The target is the bacterial tRNA (cytidine/uridine-2'-O-)-methyltransferase TrmJ.
Target sequence: MLLNQIQIILIETSHSGNIGSAARAMKTMGLSRLRLVAPKQAIDEQAIALAAGAKDVLDNVQIYADIDSAIADCQLVIGTSARLRYLQNSLVEPRQCGKLAIQRAEQGKVAIVFGRERVGLTNEELLKCHYHLNFPTNPDYGSLNLAMAVQLACYELRMAWLDLQEKTDIQPLAEYPTSEALEHFFAHTERLYKELGFIRNEAVMLKLRRLYQRAELETNELNLLRGMLTAVEKYSLKQKND
Starting binder sequence: SETPEEIVERLLRKLERAGTVEEYIDLFEEVLDYMDILDSIVVIAIAHAVFINYAKARRREEAEEAQ

Predicted complex (target, then binder):
Amino acid sequence: MLLNQIQIILIETSHSGNIGSAARAMKTMGLSRLRLVAPKQAIDEQAIALAAGAKDVLDNVQIYADIDSAIADCQLVIGTSARLRYLQNSLVEPRQCGKLAIQRAEQGKVAIVFGRERVGLTNEELLKCHYHLNFPTNPDYGSLNLAMAVQLACYELRMAWLDLQEKTDIQPLAEYPTSEALEHFFAHTERLYKELGFIRNEAVMLKLRRLYQRAELETNELNLLRGMLTAVEKYSLKQKND
Amino acid sequence: SETPEEIVERLLRKLERAGTVEEYIDLFEEVLDYMDILDSIVVIAIAHAVFINYAKARRREEAEEAQ
């Protein structure tokens, strides 16, 4: 089922009731894949009560120590953000998010990541995302409960999924690298650039991460970039050994 | 204001005229400053060309210092 390719990920959720309510929101829309990163409370009686008929979503939950492990196998990562102006070029609204996620679910796993109730996702976490999802709430009172945000995202996923069932797929399928493959490339790039003296500070690497995420590299493009990186590495280090 | 094409032409001329490791480091950072204006593929391509030329310049300077 295509909706099973979509992972709902909650980062450091403070209240078990929000986990239960999120599971219920997911199941009402046909989502079942819940991942938790370092939740502040265990899944307890309150979570189970608020999940109601969605207890099976909680029973199959996967728990991770950090965001990197939780998104490692995902080929599209969408993070929720309340901060709009810094990230306008990567922004999606909920309807666009639903359409994008369903289209990409045909080619691999999609992560939709929600942050902590009070502070959301950190800048570091957002830099690991291809797109940033913003809910256009009332600016005079924009506080959106975590489970309600999950419900809105899941509703748009369901609408996009229903629309897809009425259409034939006429677009060629592209192949995208996993988040883990991208992180290996970033680590290799940073190590080599620092070793060769090409970069001197972390700000350059943050710009490079943003650039490559915006490009939405296909697997073949990533492989090309890795090959070019390795060729320069061999050129630069081979001289030293010879 | 400059068009994207004019920016690329200017950056490529700077790349052609550069010769020192310091010049390539400065140019690399300048190229990244255009990531919100230029197509990402174009920025990546120019940035890699700068890096390749940096590696050549670095090797040349190391050889000269060994003399």
């Amino acid at each position: 089922m295509l909706l099973n390719q979509i992972q709902i990920i909650l980062i450091e959720t403070s209240h078990s009731g929000n986990i239960g309510s999120a599971a219920r929101a997911m199941k009402t829309m046909g989502l079942s894949r819940l991942r938790l990163v370092a939740p502040k409370q265990a899944i307890d009686e309150q979570a189970i009560a608020l999940a109601a008929g969605a207890k099976d979503v909680l029973d199959n939950v996967q728990i991770y120590a950090d965001i990197d492990s939780a998104i490692a196998d995902c080929q599209l990562v969408i993070g929720t953000s309340a901060r709009l102006r810094y990230l306008q070029n990567s922004l999606v609204e909920p309807r666009q998010c639903g359409k994008l996620a369903i289209q990409r679910a045909e080619q691999g796993k999609v992560a939709i990541v929600f942050g902590r109730e009070r502070v959301g996702l950190t800048n570091e976490e957002l830099l690991k995302c291809h797109y940033h999802l913003n809910f256009p709430t009332n600016p005079d009172y924009g506080s959106l409960n975590l489970a309600m945000a999950v419900q809105l995202a899941c509703y748009e996923l369901r609408m996009a999924w229903l629309d897809l069932q009425e259409k034939t797929d006429i677009q060629p399928l592209a192949e995208y690298p996993t988040s883990e493959a991208l992180e290996h490339f970033f680590a290799h790039t940073e190590r080599l650039y620092k070793e060769l003296g090409f970069i001197r500070n972390e700000a350059v690497m943050l710009k490079l991460r943003r650039l490559y995420q915006r490009a939405e590299l296909e697997t073949n493009e990533l492989n090309l970039l890795r090959g070019m990186l390795t060729a320069v590495e061999k050129y630069s280090l081979k001289q030293k050994n010879d | 204001s400059e068009t994207p094409e004019e920016i690329v032409e200017r950056l490529l001329r700077k790349l052609e005229r550069a010769g020192t490791v310091e010049e390539y480091i400065d140019l690399f950072e300048e190229v990244l400053d255009y990531m919100d204006i230029l197509d990402s593929i174009v920025v990546i391509a120019i940035a890699h060309a700068v890096f390749i030329n940096y590696a050549k310049a670095r090797r040349r300077e190391e050889a000269e210092e060994a003399q």
Nothing here has been measured in a laboratory: the structures and the effects of every substitution alike are model-based predictions.

Q: I44 sits in helix 3 of the binder, where it packs against L211 and Y212 of the target. The first mutant is I44R, made on the starting design, which is the running best for now. Is it predicted to strengthen or weaken binding to the target?

A: Predicted to weaken it, by a large margin. The model no longer places the complex with any confidence, so no new contacts can be read for R44. A likely reason is that a long, charged side chain is a poor replacement for a greasy one against L211. The starting design stays the running best.

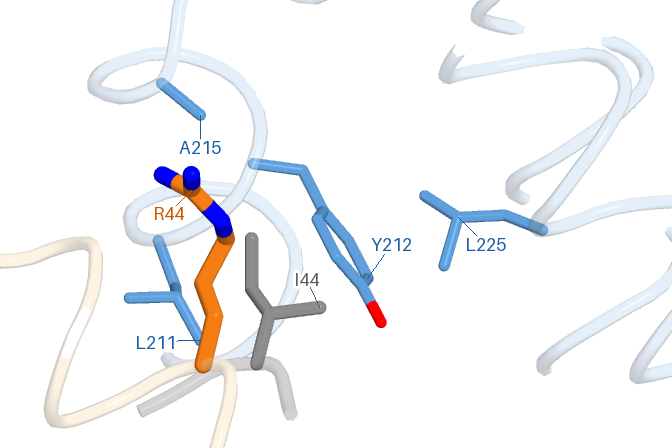
I44R, with the old side chain in gray, the new one in orange and target residues L211, Y212, A215 and L225 in blue. The close-ups each come from a single predicted structure, whose polar contacts are dashed; only those that persist from model to model count as bonds in the text.

Q: F51, also in helix 3, lies against a largely nonpolar patch of the target: L192, Y193, L196, F198 and V232. The next substitution, F51Y, keeps the ring and adds a hydroxyl. Could you check whether it gives the target a stronger partner than the running best?

A: No, a weaker one is predicted. Y51 still packs against Y193, L196, F198 and V232 but loses L192, and a few neighboring binder contacts shift too, with Y54 no longer packing on L196. The added polar group probably sits uneasily in such greasy surroundings. The running best is unchanged.

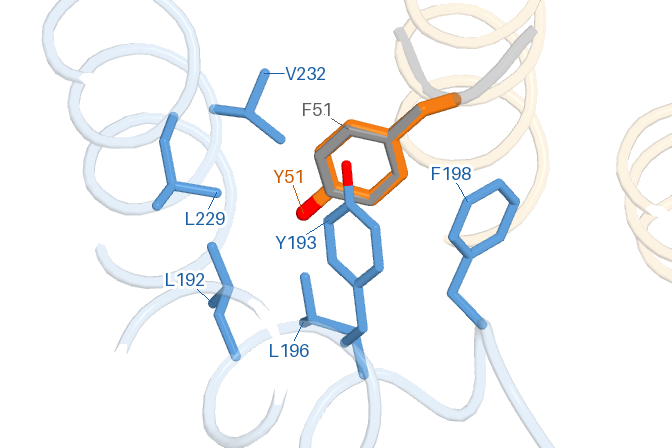
F51Y, shown with target residues L192, Y193, L196, F198, L229 and V232.

Q: Back at position 44, the mutant I44Y replaces the isoleucine that packs on the target's L211 and Y212 with a large aromatic residue. Evaluate how it affects this binder compared with the running best.

A: It probably underperforms the reference. The predicted complex is again too uncertain to yield contacts for the new side chain. Tyrosine is much bulkier than isoleucine and carries a polar hydroxyl, so it may simply be too large for this spot, though without a reliable model that stays a guess. The starting design is kept.

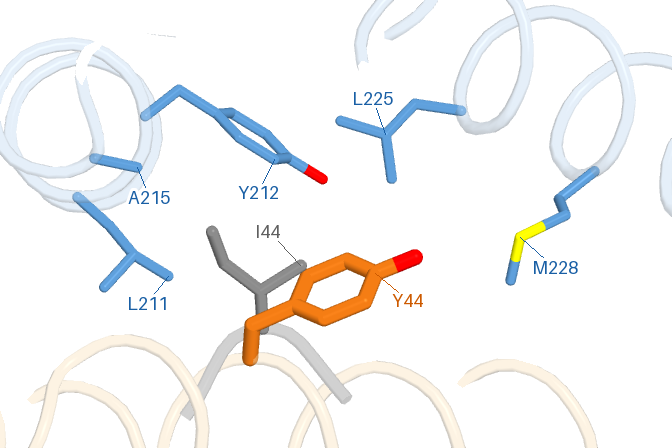
I44Y, shown with target residues L211, Y212, A215, L225 and M228.

Q: Y54, further along helix 3, packs on the target's L196 and F198, and its side chain hydrogen-bonds to the backbone of L196 and G197. In Y54N, a small polar amide takes its place. Is this variant predicted to strengthen or weaken binding?

A: Predicted to weaken it, and strongly. The model loses its confident placement of the binder, so what N54 touches is unknown. Asparagine can still form hydrogen bonds, but it lacks the broad aromatic surface that covered L196 and F198, and that loss is the likelier problem. The running best stays as it was.

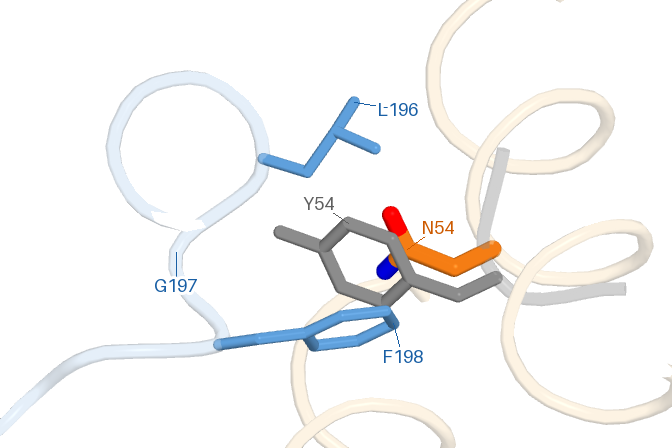
Y54N, shown with target residues L196, G197 and F198.

Q: R59, in helix 3, packs on Y235 and Q239 of the target and hydrogen-bonds to Q239. The substitution R59V gives up both the charge and that hydrogen bond. Would it make a stronger partner for the target than the running best?

A: No, an equivalent one is expected. V59 still packs against Y235 and Q239. Since the hydrogen bond goes without a visible penalty, it probably contributes little here, and the retained packing may be enough. An even result does not displace the running best, so R59 stays.

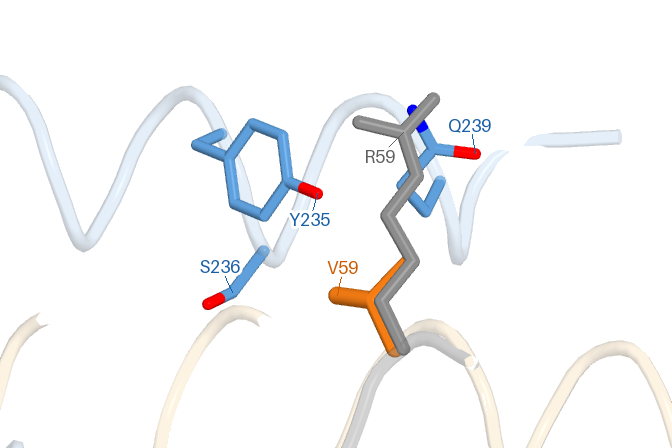
R59V, shown with target residues Y235, S236 and Q239.

Q: Position 54 again, where the tyrosine covers L196 and F198 and bonds to the backbone of L196 and G197. The mutant is now Y54R, long and positively charged. How does it compare with the running best?

A: It probably underperforms the reference by a wide margin. No dependable arrangement of the complex emerges, so R54 has no contacts to report. Arginine has length and hydrogen-bonding ability, but not an aromatic face, and its charge is a poor match for L196 and F198. The tyrosine is kept.

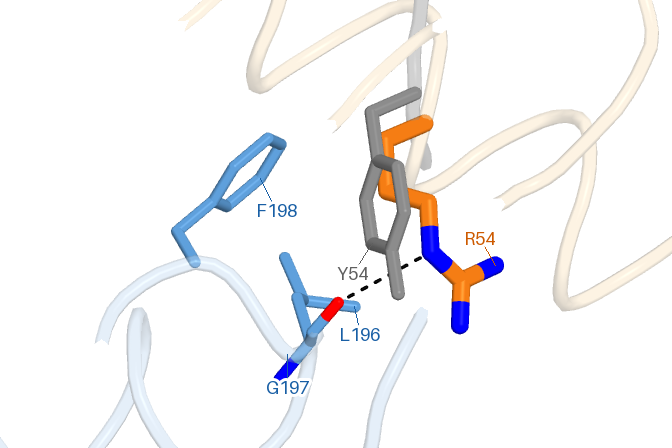
Y54R, shown with target residues L196, G197 and F198.

Q: The same tyrosine, with the same contacts to L196, G197 and F198, is next exchanged for a short, negatively charged residue: Y54D. Is binding predicted to become stronger or weaker?

A: Weaker, and again by a large margin in the prediction. The model cannot settle on a position for the binder, so the contacts of D54 are unknown. Aspartate is small and charged, so it likely can neither fill the tyrosine's space nor suit the nonpolar side chains there. The starting design remains the running best.

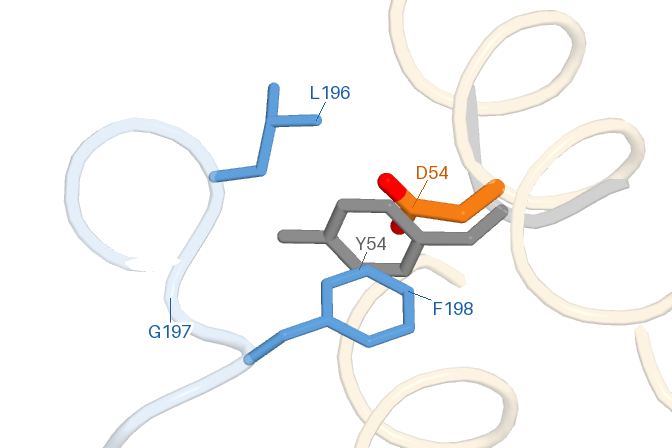
Y54D, shown with target residues L196, G197 and F198.

Q: M35 is near the end of helix 2. Its side chain packs on K207 and L211 of the target, while its own backbone hydrogen-bonds to R214. The substitution M35Q swaps a greasy side chain for a polar amide of similar length. Could you check whether the target gains a stronger partner?

A: Yes, a much stronger one is predicted. The Q35 side chain hydrogen-bonds to the backbone of K207 and L211 and to R210 and R214, while still packing on L211. The backbone bond to R214 survives, and H48 of the binder gains a hydrogen bond to Y212. Methionine offers little to polar partners, whereas glutamine can probably satisfy several at once. M35Q is carried forward as the new running best.

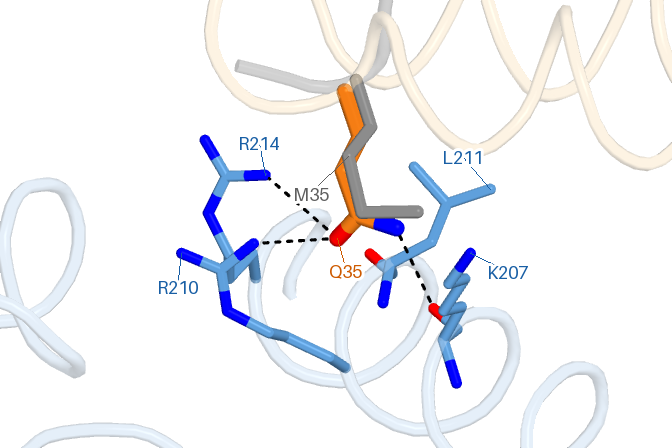
M35Q, shown with target residues K207, R210, L211 and R214.

Q: F28, in helix 2, packs on Y193, F198 and V204 of the target. With Q35 now in place, the mutant F28N puts a small polar side chain there. Evaluate its effect against the running best.

A: It probably underperforms the reference. N28 keeps only its contact with F198, while H48 picks up packing on Y212. The lost nonpolar contact with Y193 and V204 is a possible reason, to be held loosely. F28 stays in the running best.

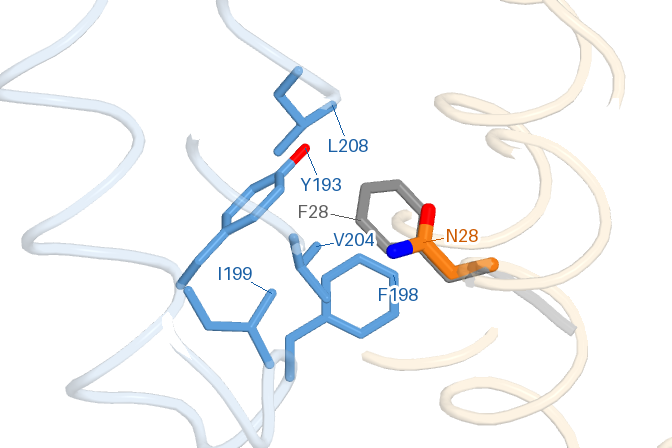
F28N, made with Q35 in place, shown with target residues Y193, F198, I199, V204 and L208.

Q: V50, in helix 3, makes only marginal contact with the target's F198. V50T keeps much the same shape but brings in a hydroxyl. Is the variant predicted to strengthen or weaken binding?

A: Predicted to weaken it. T50 has no lasting contact with the target, but V50 had so little to lose that the contacts do not really explain the drop. The running best keeps its valine.

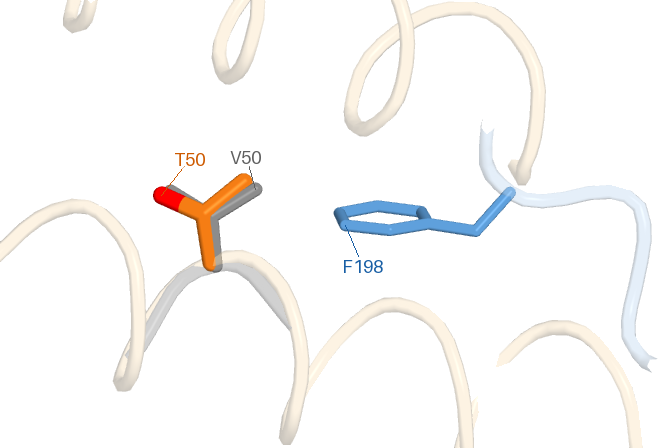
V50T, shown with target residue F198.

Q: Y54F removes only the hydroxyl from the tyrosine that packs on L196 and F198, and with it the side chain's hydrogen bonds to the backbone of L196 and G197. Does the target get a stronger partner than the running best?

A: No, an equivalent one, according to the prediction. F54 packs on L196, G197 and F198, and F28, Q35 and H48 each gain a packing contact. Keeping the ring while losing the hydrogen bonds costs nothing visible, so the aromatic surface is probably what counts most here. As the result is level, Y54 is retained.

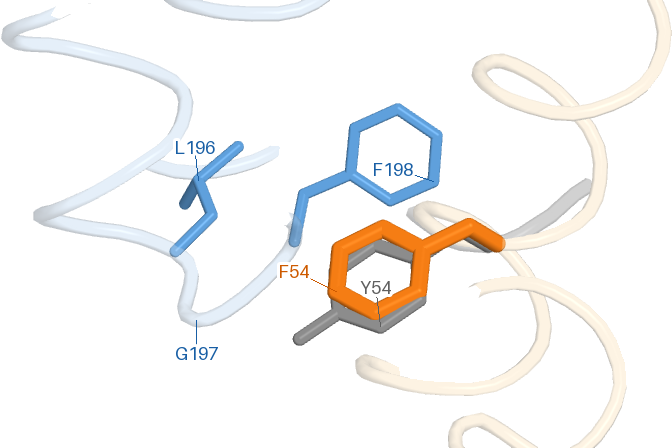
Y54F, shown with target residues L196, G197 and F198.

Q: I41, early in helix 3, has no steady contact with the target. The substitution I41H places a polar, aromatic side chain there. How does this mutant compare with the running best?

A: It probably outperforms the reference. H41 packs on A215 and hydrogen-bonds to the acidic E221, so a position that was idle now takes part. That new polar partner is the likely reason, even though H48 loses its hydrogen bond to Y212 and its packing on L225, and R58 ends up near the like-charged K240. I41H joins M35Q in the running best.

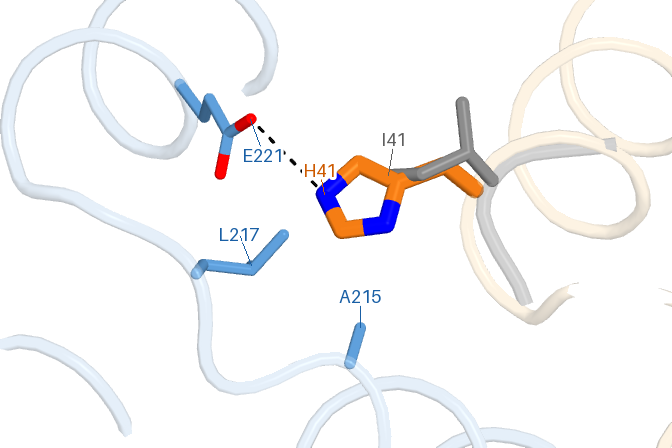
I41H, shown with target residues A215, L217 and E221.

Q: In this new background I44 packs on L211, Y212 and L225 of the target. The mutant I44A trims it to a single methyl group. Is binding predicted to strengthen or weaken?

A: Predicted to weaken. A44 only grazes L211 and Y212 and no longer reaches L225. L32 and Q35 gain packing on K207 and R210, but that does not make up the difference. The likeliest reason is lost nonpolar surface. I44 remains.

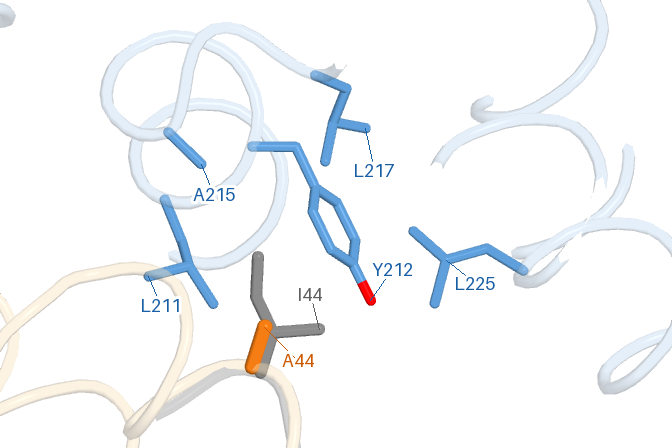
I44A, shown with target residues L211, Y212, A215, L217 and L225.

Q: F28N returns, now with H41 present as well as Q35. F28 currently packs on Y193, F198, V204 and L208. Does the asparagine give the target a stronger partner this time?

A: No, an equivalent one is predicted. N28 again touches only F198, while H48 regains its hydrogen bond to Y212 and its packing on L225, and R58 no longer crowds K240. Those shifts may compensate, but the contacts do not settle why the same substitution looked harmful before H41 was added. The running best keeps F28.

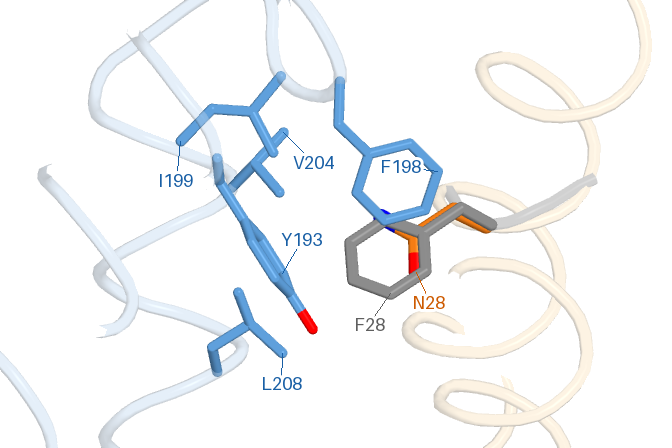
F28N, made with Q35 and H41 in place, shown with target residues Y193, F198, I199, V204 and L208.

Q: I44T replaces the isoleucine packed on L211, Y212 and L225 with a smaller side chain that carries a hydroxyl. Evaluate it against the running best.

A: It probably underperforms the reference. T44 still packs on Y212 and L225 but loses L211, and L32 gains a contact with K207. Threonine is both smaller and more polar than isoleucine, and either could account for the drop. The running best is unchanged.

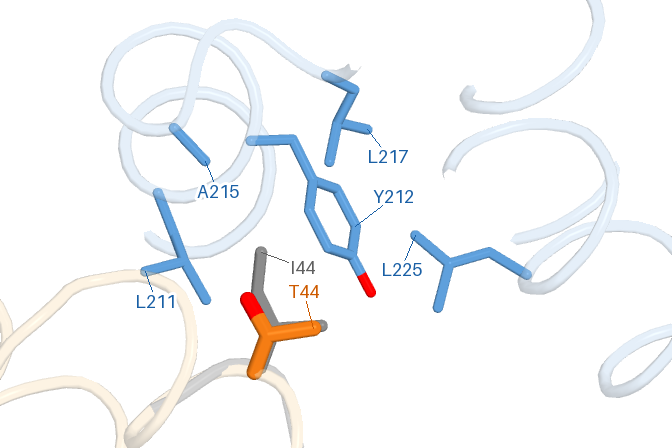
I44T, shown with target residues L211, Y212, A215, L217 and L225.

Q: F51 packs on L192, Y193, L196, F198 and V232. The substitution F51L gives up the aromatic ring but stays fully nonpolar. Is it predicted to strengthen or weaken binding?

A: Neither; predicted binding stays about the same. L51 holds on to Y193, F198 and V232 and lets go of L192 and L196. The patch probably accepts a greasy side chain whether or not it is aromatic. With no gain to show, the mutant is not adopted.

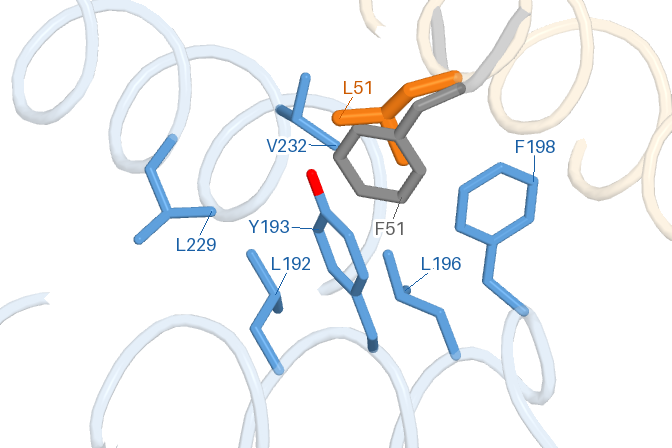
F51L, shown with target residues L192, Y193, L196, F198, L229 and V232.

Q: A55, in helix 3, packs on the target's Y235. A55V adds a little nonpolar bulk. Would you expect a stronger partner than the running best?

A: No, an equivalent one, as far as the model can tell. V55 packs on V232 as well as Y235, but F51 loses L192 and K56 loses Y235. The new contact is probably offset by those losses. A55 stays.

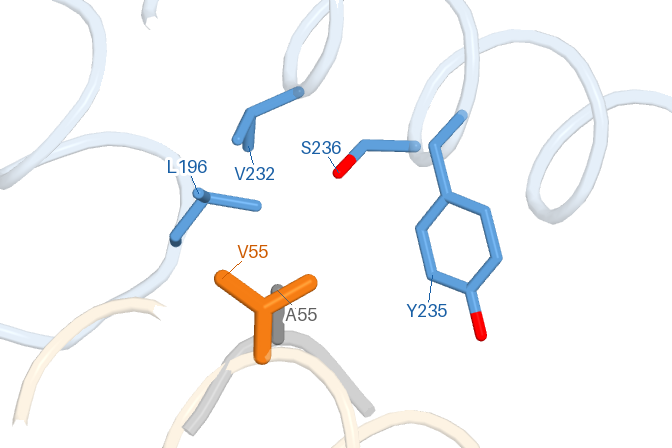
A55V, shown with target residues L196, V232, Y235 and S236.

Q: I52, in helix 3, just grazes V232 of the target. I52Y introduces a much larger, aromatic side chain. How does it measure up to the running best?

A: It probably matches the reference. Y52 touches V232 as lightly as I52 did, so the added size brings no real new contact, which fits the even result. The running best stands.

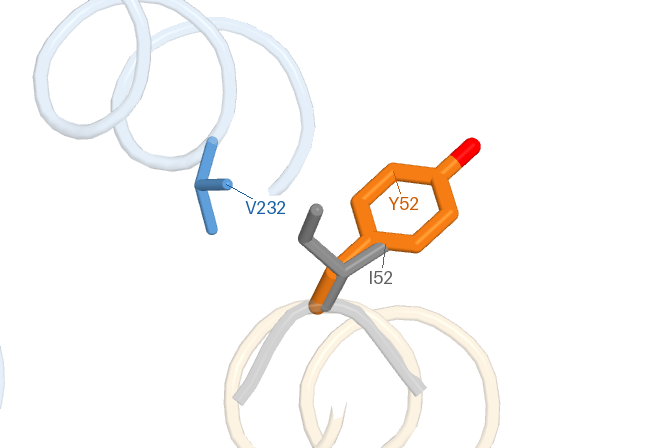
I52Y, shown with target residue V232.

The overall best is therefore the starting design with M35Q and I41H, predicted to bind far better than the start.
Final binder sequence: SETPEEIVERLLRKLERAGTVEEYIDLFEEVLDYQDILDSHVVIAIAHAVFINYAKARRREEAEEAQ

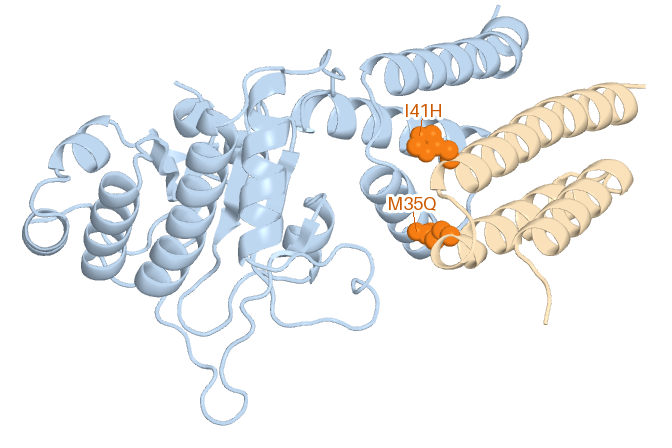
The whole final complex, with the target in pale blue, the binder in pale orange and the side chains that differ from the start as orange spheres.

What does this target want from a binder? The predictions favor a largely nonpolar face on helix 3, flanked by well-placed polar groups. Position 44, against L211, Y212 and L225, favors isoleucine: alanine and threonine look too slight or too polar, and tyrosine and arginine fare worse as well. Position 51 favors a purely greasy side chain, with phenylalanine and leucine level and tyrosine worse. Position 54 needs an aromatic ring over L196 and F198; tyrosine and phenylalanine are level, while asparagine, aspartate and arginine are strongly disfavored.

Polar side chains pay where the target offers them partners. Glutamine at 35 meets the backbone of K207 and L211 along with nearby arginines, and histidine at 41 meets E221. D33 and D36 form salt bridges with K207, R210 and R214; they were never varied, but keeping acids opposite those basic residues is sensible.

Other positions are more forgiving or less clear. Valine at 59 and 55 and tyrosine at 52 change little. Phenylalanine at 28 is the cautious choice, since asparagine there looks worse in one background and level in another. Valine at 50 is also worth keeping, although the contacts do not say why. Above all, the predictions advise against placing charge or small polar groups where the binder meets the target's greasy side chains, and against expecting a hydrogen bond to matter merely because it is there.